Side-chain replacements in an antibody Fv against ribosomal protein L7AE

The target, large-subunit ribosomal protein L7AE from Bacillota: MERLRSSKKRIIGLKQTLKAIKNGTVNIVYLANDADEPIKNSILEECRGKDIEIVQIDTMKKLGEACGIDVNASCASILKG

The starting Fv: VH: QVQLQQSGPGLVKPSGTLSLTCAVSGASISNGHRFSWVRQSPGRGLEWIGGIYHDGSAYYSPSLKSRVTMSVDQPKNQFSLHLTSVTAADTAVYYCARLIIVNSYWGQGTLVTVSS VL: DIQLTQSPSSLSVSVGDRVTITCRASQAFSISLAWYQQKPGKAPKLLLYANKYLQSGVPSRFSGSGSGTDFTLTISSLQPEDFATYYCQHNSDYKFFGGGTKVEIK

A model of the two together, with the target as the first chain:
Amino acid sequence: MERLRSSKKRIIGLKQTLKAIKNGTVNIVYLANDADEPIKNSILEECRGKDIEIVQIDTMKKLGEACGIDVNASCASILKG
Amino acid sequence: QVQLQQSGPGLVKPSGTLSLTCAVSGASISNGHRFSWVRQSPGRGLEWIGGIYHDGSAYYSPSLKSRVTMSVDQPKNQFSLHLTSVTAADTAVYYCARLIIVNSYWGQGTLVTVSS
Amino acid sequence: DIQLTQSPSSLSVSVGDRVTITCRASQAFSISLAWYQQKPGKAPKLLLYANKYLQSGVPSRFSGSGSGTDFTLTISSLQPEDFATYYCQHNSDYKFFGGGTKVEIK
Repeated sequence: MERLRSSKKRIIGLKQTLKAIKNGTVNIVYLANDADEPIKNSILEECRGKDIEIVQIDTMKKLGEACGIDVNASCASILKG
Repeated sequence: QVQLQQSGPGLVKPSGTLSLTCAVSGASISNGHRFSWVRQSPGRGLEWIGGIYHDGSAYYSPSLKSRVTMSVDQPKNQFSLHLTSVTAADTAVYYCARLIIVNSYWGQGTLVTVSS
Repeated sequence: DIQLTQSPSSLSVSVGDRVTITCRASQAFSISLAWYQQKPGKAPKLLLYANKYLQSGVPSRFSGSGSGTDFTLTISSLQPEDFATYYCQHNSDYKFFGGGTKVEIK
């Protein structure tokens, strides 16, 4: 979580995160436990067979706060270095 | 094609330090990479020791936290385990691993025996 | 601190039997539950991830179910090659394993 807070290369939200996974530009995805099931399933399916770590965050509120936004976030990532 | 290759001594004296290194091939250690060490005493279950991110940030099992450190050497594409003040109870097969939700990658395992 | 309790600790079963192994977590999980198979002298092999997804190359006789705190691995018709020890794992920041279930062919 602290790594997400300090990053200059954050990607936030399902659409951007799925695109980054497809393009191979991330090694890690943050996923909120209380995100809707279809959102969680989309991330799991897109990561299938790839070397991508999925880190679970307790709530969308906590993930939004870690991303520095005033709204909930279902998922986020950090671009490769 | 991430592959993990372990190295380090298989015999350690009581009260000494257990030190193992894991070389990563098939990818350069980079943002978002996290690696683990896991051990298994003879005839017993798997015990997660801890994990380390590419930048050296580490998380340790509470039961071992006082005796364990981990490090990463990005230029060498390696990460390491150090466990201090070992006793016979630390005799185990030690694995380095990358344990992600959708996959796992394991080193070959190293039997480390703690004996005089 | 998350604890995983597997049951049973061991089974003696026959080829063709339906095998059920349970894993109970001290806290609710979303997608972090994995199942591993380990044969003597080998590294553990990931069978299922995120409760129910089969890893590549794992036979369809293996299935996973459950949510929250209670999870089940099922082998619908045990084969001789399924003799092994099975572990559940909470695959999150801390990656704790259950105590294991040894499955022996009767």

Numbering runs sequentially along each chain, and residues without a heavy-chain or light-chain label belong to the target. At the start, heavy-chain CDR-H3 lies along the loop and strand from Cys47 to Ile54, including the acidic Asp51 and Glu53, while CDR-H1 and CDR-H2 reach Asn27 and Arg3. The light chain meets Gln56 and the helix bearing Lys40 and Leu44.

All structures and binding outcomes here are computer predictions, not measurements. Each design is compared with the parent, the best design so far, which is initially the starting Fv.

Design 1. Are light-chain I31L and A50M expected to be affinity-enhancing or affinity-reducing? Result: Expected to be reducing. Light-chain Ile31 in CDR-L1 packs against Leu44 and Gln56 and makes a backbone hydrogen bond to Gln56, whereas leucine only grazes Gln56. Light-chain Met50 keeps alanine's contact with Leu44. Hydrogen bonds come and go elsewhere, but the loosened CDR-L1 contact is the likelier cost.

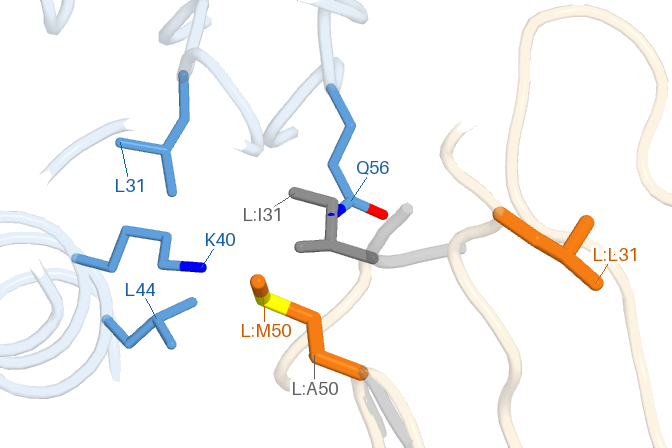
Light-chain I31L and A50M near Leu44 and Gln56, with the old binder laid onto the new pose, old side chains gray, new ones orange and target residues blue. Only one of the repeated predictions is pictured each time, with dashes for its possible hydrogen bonds; a bond that most other predictions lack is treated as absent in the text.

Design 2. Is it true that heavy-chain V102L with light-chain I31Y and S32D would leave binding unaffected? Result: No, predicted binding drops sharply. In the parent, heavy-chain Val102 in CDR-H3 rests on Cys47, and light-chain Ile31 on Leu44 and Gln56, with light-chain Ser32 at the fringe. Two larger side chains and a new charge might disrupt that fit, but the variant cannot be placed reliably on the target, so contacts offer no explanation.

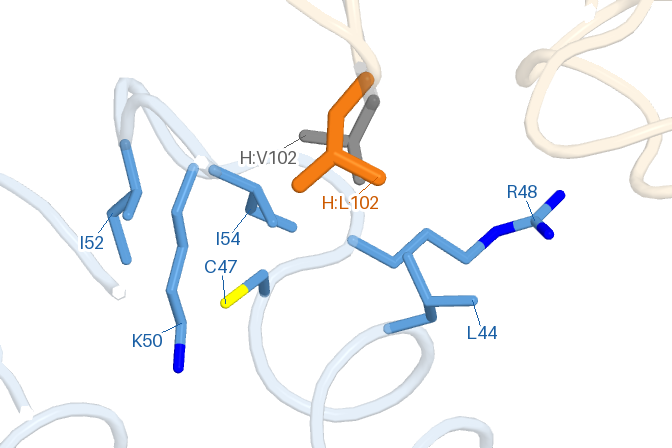
Heavy-chain V102L with Leu44, Cys47 and Ile54.

Design 3. True or false: relative to the parent, heavy-chain R34K and R98T with light-chain S32R would favor binding. Result: False; they are predicted to disfavor it strongly. Heavy-chain Arg98 in CDR-H3 forms salt bridges with Asp51 and Glu53, and heavy-chain Arg34 in CDR-H1 with Glu53. Threonine holds no lasting contact, and lysine hardly reaches Glu53. Light-chain Arg32 adds a hydrogen bond to Gln56, which apparently cannot offset leaving the acidic pair without these partners.

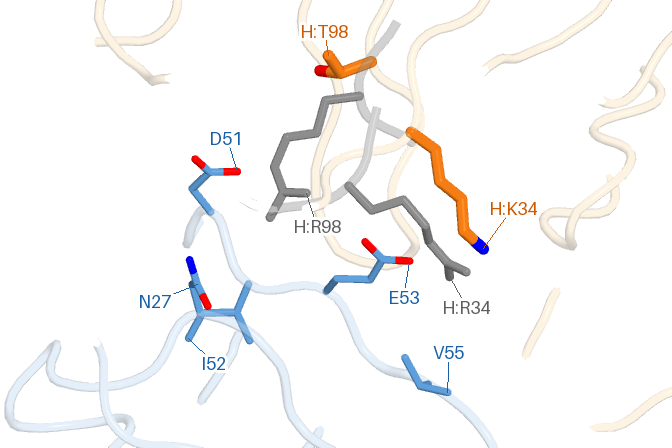
Heavy-chain R98T and R34K near Asp51 and Glu53.

Design 4. Are heavy-chain R98Y and V102L expected to enhance or reduce affinity? Result: Expected to reduce it greatly. Heavy-chain Leu102 keeps Cys47 and adds Ile54, but uncharged heavy-chain Tyr98 loses both salt bridges, and nearby packing on Asp51 and Ile52 disappears. Together with design 3, this points to the arginine, though neither design changes it alone.

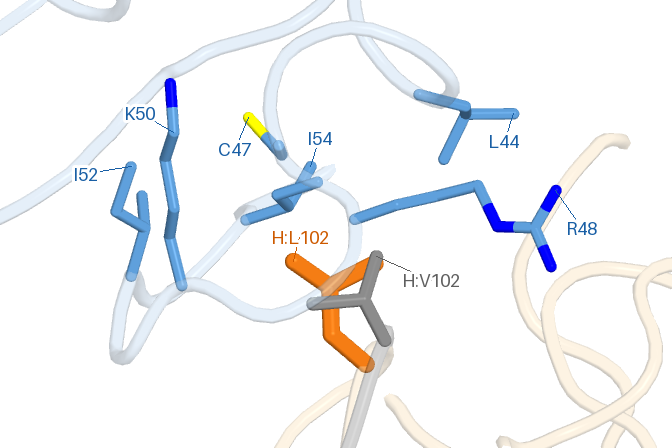
Heavy-chain V102L beside Cys47 and Ile54.

Design 5. Would heavy-chain G32Y with light-chain S30G leave binding unaffected? Result: No, predicted binding rises. Heavy-chain Gly32 in CDR-H1 only skims Asn27 and Ile28, while tyrosine packs against Asp51 and hydrogen-bonds to it. Heavy-chain His54 also engages Arg3. Light-chain Gly30 gives up serine's contacts with Asn33 and Lys40, so the added heavy-chain contacts plausibly outweigh that loss. This design becomes the parent.

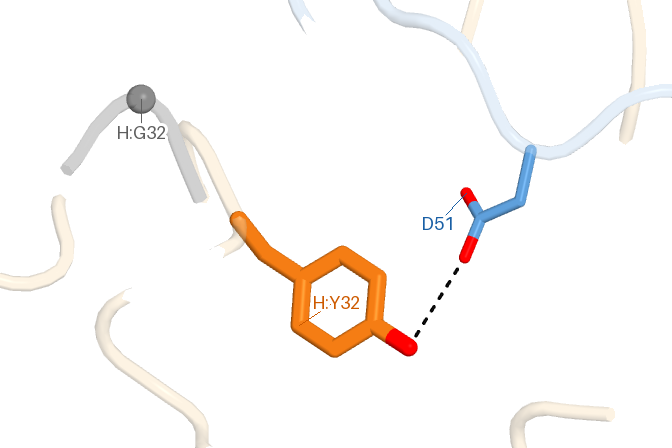
Heavy-chain G32Y beside Asp51, with the old binder laid onto the new pose.

Design 6. True or false: light-chain I31F and Y53I would favor binding. Result: True, as predicted. Where light-chain Ile31 covers Leu44 and Gln56, phenylalanine also reaches Leu31, Asn33, Lys40 and Ile54, and its backbone hydrogen-bonds to Gln56. The broad nonpolar ring seems to suit this largely hydrophobic patch between helix and strands. Light-chain Ile53 in CDR-L2 keeps Leu44 and Glu45 but loses tyrosine's hydrogen bond to Asn41. Meanwhile, heavy-chain Tyr32 moves from Asp51 to Arg3 and Ile28. Both replacements pass into the new parent.

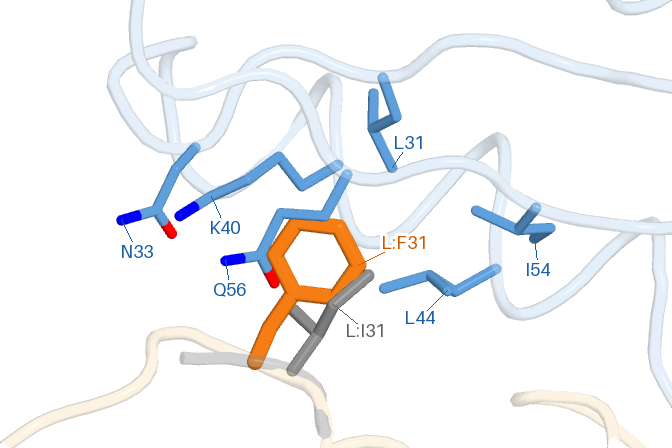
Light-chain I31F among Leu31, Asn33, Lys40, Leu44, Ile54 and Gln56.

Design 7. Are heavy-chain H33P and light-chain F31N expected to be affinity-enhancing or affinity-reducing? Result: Expected to be strongly reducing. Small, polar light-chain Asn31 merely brushes Lys40, Leu44 and Gln56, and light-chain positions 29 and 31 both lose their backbone hydrogen bonds to Gln56. Heavy-chain Pro33 trades a faint Asp51 contact for packing on Glu53. Uncovering the hydrophobic patch probably dominates, although proline may also strain CDR-H1.

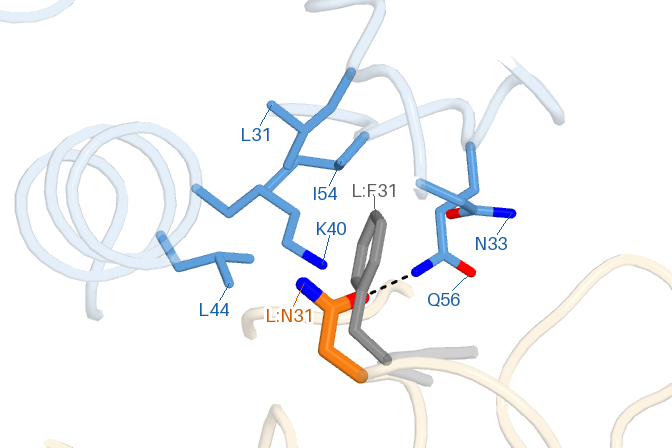
Light-chain F31N with Leu31, Lys40, Leu44 and Gln56.

Design 8. Is it true that heavy-chain R34M with light-chain S32R would leave binding unaffected? Result: Yes, predicted binding is essentially unchanged. Heavy-chain Met34 forfeits the salt bridge to Glu53, while light-chain Arg32 packs against and hydrogen-bonds to Gln56, which serine scarcely meets. Either these effects cancel or both are small, which strengthens the suspicion that losing heavy-chain Arg98 is what hurts design 3. The parent stays.

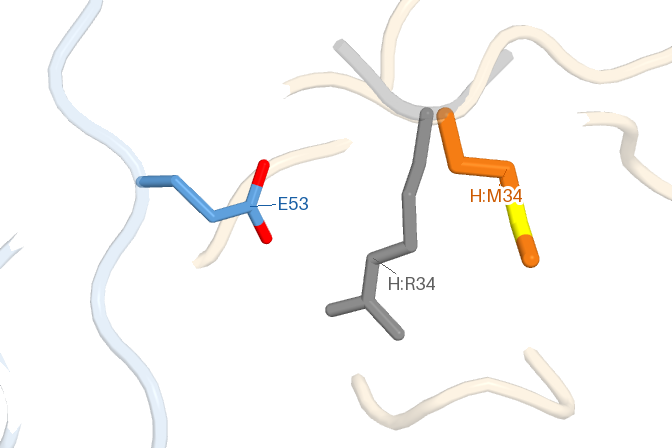
Heavy-chain R34M beside Glu53.

Design 9. True or false: heavy-chain N31D and I100L with light-chain F29V would favor binding. Result: True, in the prediction. The parent's heavy-chain Ile100 touches only Asp51, whereas leucine, branching farther from the backbone, lies across Asp51, Ile52 and Glu53. Heavy-chain Asp31 remains marginal at Asn27, and light-chain Val29 keeps the backbone hydrogen bond to Gln56. New hydrogen bonds join heavy-chain Val102 to Gly49 and light-chain Ser32 to Gln56. Both loops appear better seated, though no single replacement can be credited. All three are carried forward.

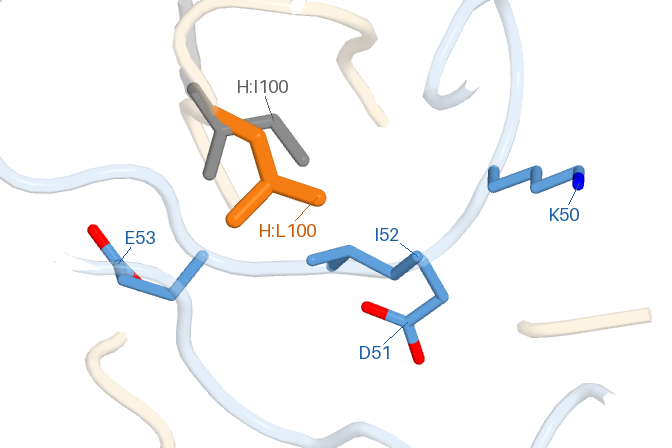
Heavy-chain I100L along Asp51, Ile52 and Glu53.

Design 10. Are heavy-chain L100K and V102Y with light-chain V29L expected to enhance or reduce affinity? Result: Expected to reduce it greatly. Heavy-chain Lys100 swaps leucine's packing for a salt bridge to Asp51 and a hydrogen bond to the Lys50 backbone. Heavy-chain Tyr102 makes extensive contacts from Cys47 to Ile54, but valine's backbone pairing with Gly49 is gone. Heavy-chain Asn103 also lets go of Gly49, and light-chain Leu29 loses the hydrogen bond to Gln56. The new polar contacts seem a poor exchange for a close backbone fit.

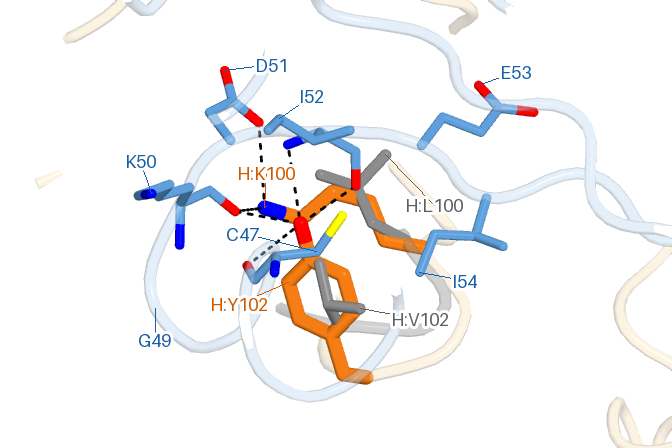
Heavy-chain V102Y and L100K along the segment from Cys47 to Ile54.

Design 11. Would heavy-chain N103R with light-chain S32N leave binding unaffected? Result: Yes, the predicted effect is negligible. At CDR-H3 position 103, arginine packs on Gly49 and hydrogen-bonds to its backbone, as asparagine does. Light-chain Asn32 exchanges serine's hydrogen bonds to Gln56 for packing, suggesting that those bonds are dispensable. The parent is still design 9.

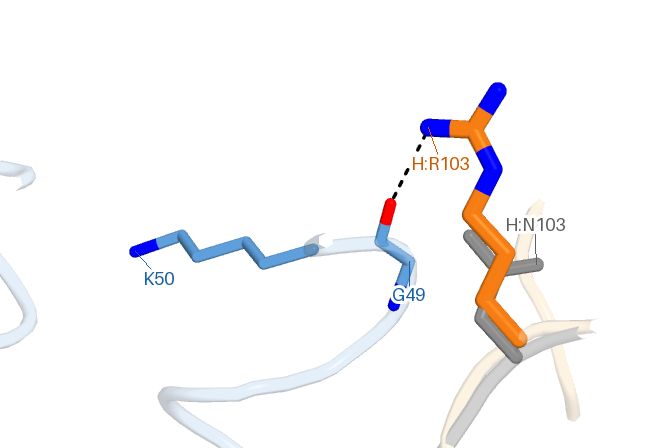
Heavy-chain N103R near Gly49 and Lys50.

Design 12. True or false: heavy-chain Y32N and D55S would favor binding. Result: False; predicted binding stays about level. Heavy-chain Asn32 retains tyrosine's contacts with Arg3 and Ile28 but not Ile78, so the ring appears optional by now. Heavy-chain position 55 in CDR-H2 has no stable contact either way. Heavy-chain Arg98 loses its bridge to Glu53 without evident cost.

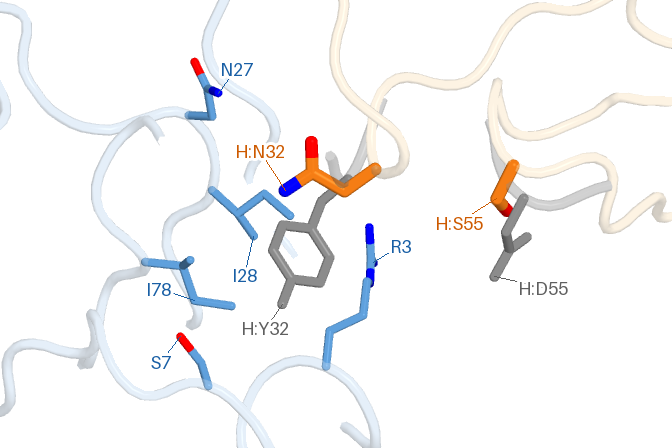
Heavy-chain Y32N and D55S with Arg3, Ile28 and Ile78.

Design 13. Are heavy-chain Y53H and N103R expected to be affinity-enhancing or affinity-reducing? Result: Expected to be neither. Heavy-chain Tyr53 in CDR-H2 only grazes Arg3, so little is lost when histidine falls out of contact. Heavy-chain Arg103 again preserves the interactions with Gly49.

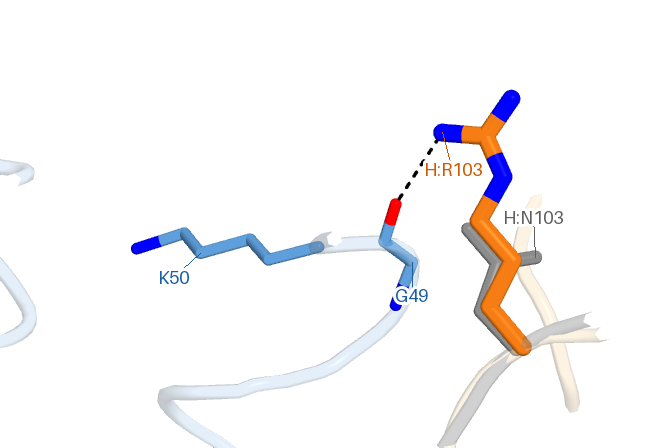
Heavy-chain N103R beside Gly49 and Lys50.

Design 14. Is it true that heavy-chain H33S with light-chain A50Y and S56Y would leave binding unaffected? Result: Yes, predicted binding is much the same. In CDR-L2, light-chain Tyr50 extends alanine's Leu44 contact to Lys40 and Glu37, hydrogen-bonding to the latter. Light-chain Tyr56 covers Arg48 and Gly49, where serine hardly reaches, and light-chain Lys52 forms a salt bridge with Glu37. Heavy-chain Ser33 drops only faint contacts, although heavy-chain Arg98 releases Glu53. The contacts do not explain why so much added surface brings no gain.

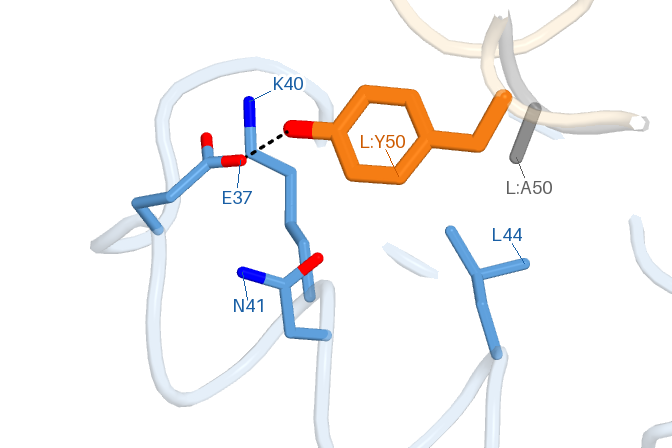
Light-chain A50Y near Glu37, Lys40 and Leu44.

Design 15. True or false: heavy-chain I101Q and light-chain I53Y would favor binding. Result: False; predicted binding is essentially unaffected. In CDR-H3, glutamine keeps isoleucine's packing on Ile54 and adds a hydrogen bond to its backbone. Light-chain Tyr53 regains Asn41 while holding Leu44 and Glu45. This uneventful reversal suggests that the phenylalanine drives the gain in design 6.

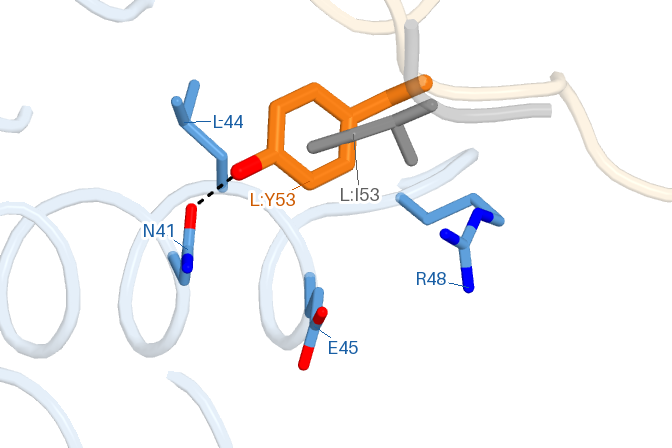
Light-chain I53Y near Asn41, Leu44 and Glu45.

Design 16. Are heavy-chain Y32S, R34F and N103D expected to enhance or reduce affinity? Result: Expected to do neither. Heavy-chain Ser32 keeps only Ile28, heavy-chain Phe34 is as distant from Glu53 as the parent's arginine now is, and heavy-chain Asp103 still hydrogen-bonds to Gly49. Heavy-chain Val102 leaves Gly49 but picks up Arg48 and takes over Leu44 from light-chain Phe31, which may compensate. The parent stays.

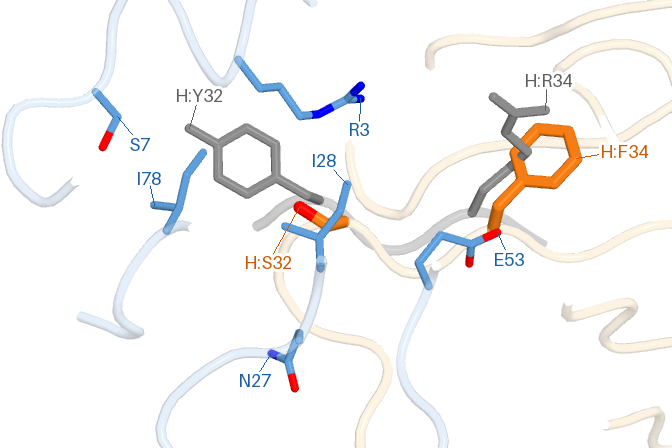
Heavy-chain Y32S and R34F with Arg3, Ile28 and Glu53.

Design 17. Would heavy-chain G32 restored by Y32G, together with heavy-chain F35W and light-chain F31I, leave binding unaffected? Result: No, predicted binding drops. Light-chain Ile31 holds Leu44 and Gln56 but gives up Leu31, Asn33 and Lys40. Heavy-chain Gly32 loses tyrosine's packing, and heavy-chain position 35 stays out of contact. Since small residues are tolerated at heavy-chain position 32 in designs 12 and 16, the missing phenylalanine is the likelier cause, although glycine's flexibility could contribute.

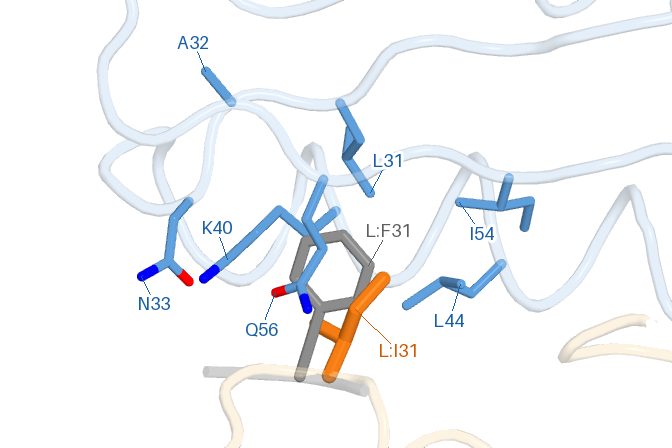
Light-chain F31I among Leu31, Asn33, Lys40, Leu44 and Gln56.

The best overall is design 9, with a confidently modelled interface and far better predicted binding than the start. It carries heavy-chain N31D, G32Y and I100L and light-chain F29V, S30G, I31F and Y53I.

Its sequence: VH: QVQLQQSGPGLVKPSGTLSLTCAVSGASISDYHRFSWVRQSPGRGLEWIGGIYHDGSAYYSPSLKSRVTMSVDQPKNQFSLHLTSVTAADTAVYYCARLLIVNSYWGQGTLVTVSS VL: DIQLTQSPSSLSVSVGDRVTITCRASQAVGFSLAWYQQKPGKAPKLLLYANKILQSGVPSRFSGSGSGTDFTLTISSLQPEDFATYYCQHNSDYKFFGGGTKVEIK

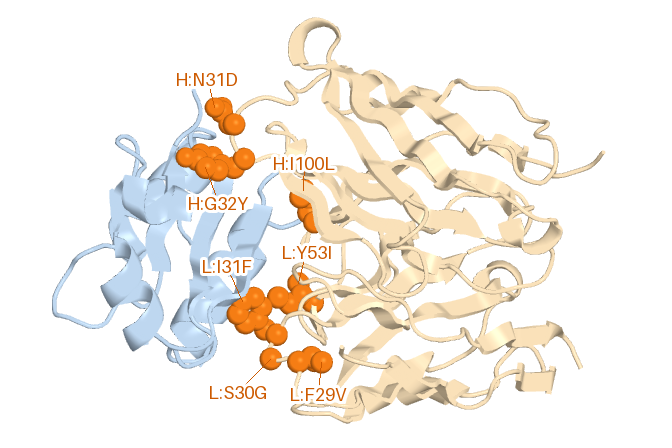
The whole final complex, with the target pale blue, the binder pale orange and side chains that differ from the start as orange spheres.

The predictions favor a binder that holds this target in two places, though every inference rests on combined replacements. On the patch around Leu31, Lys40 and Leu44, they favor phenylalanine at light-chain position 31, with the CDR-L1 backbone hydrogen-bonded to Gln56. Along Cys47 to Ile54, they favor heavy-chain Arg98 opposite the acidic pair, where Asp51 seems the more important partner, and modest aliphatic side chains, leucine and valine, at heavy-chain positions 100 and 102. Heavy-chain positions 32, 34, 101 and 103 and light-chain positions 32 and 53 appear more permissive.

The predictions argue against removing heavy-chain Arg98, enlarging heavy-chain Val102, placing lysine at heavy-chain position 100, or substituting light-chain Phe31 with a smaller or polar residue. Even tyrosine there appears only in a design predicted to bind far worse. Extra contacts at the rim bring no predicted gain on their own.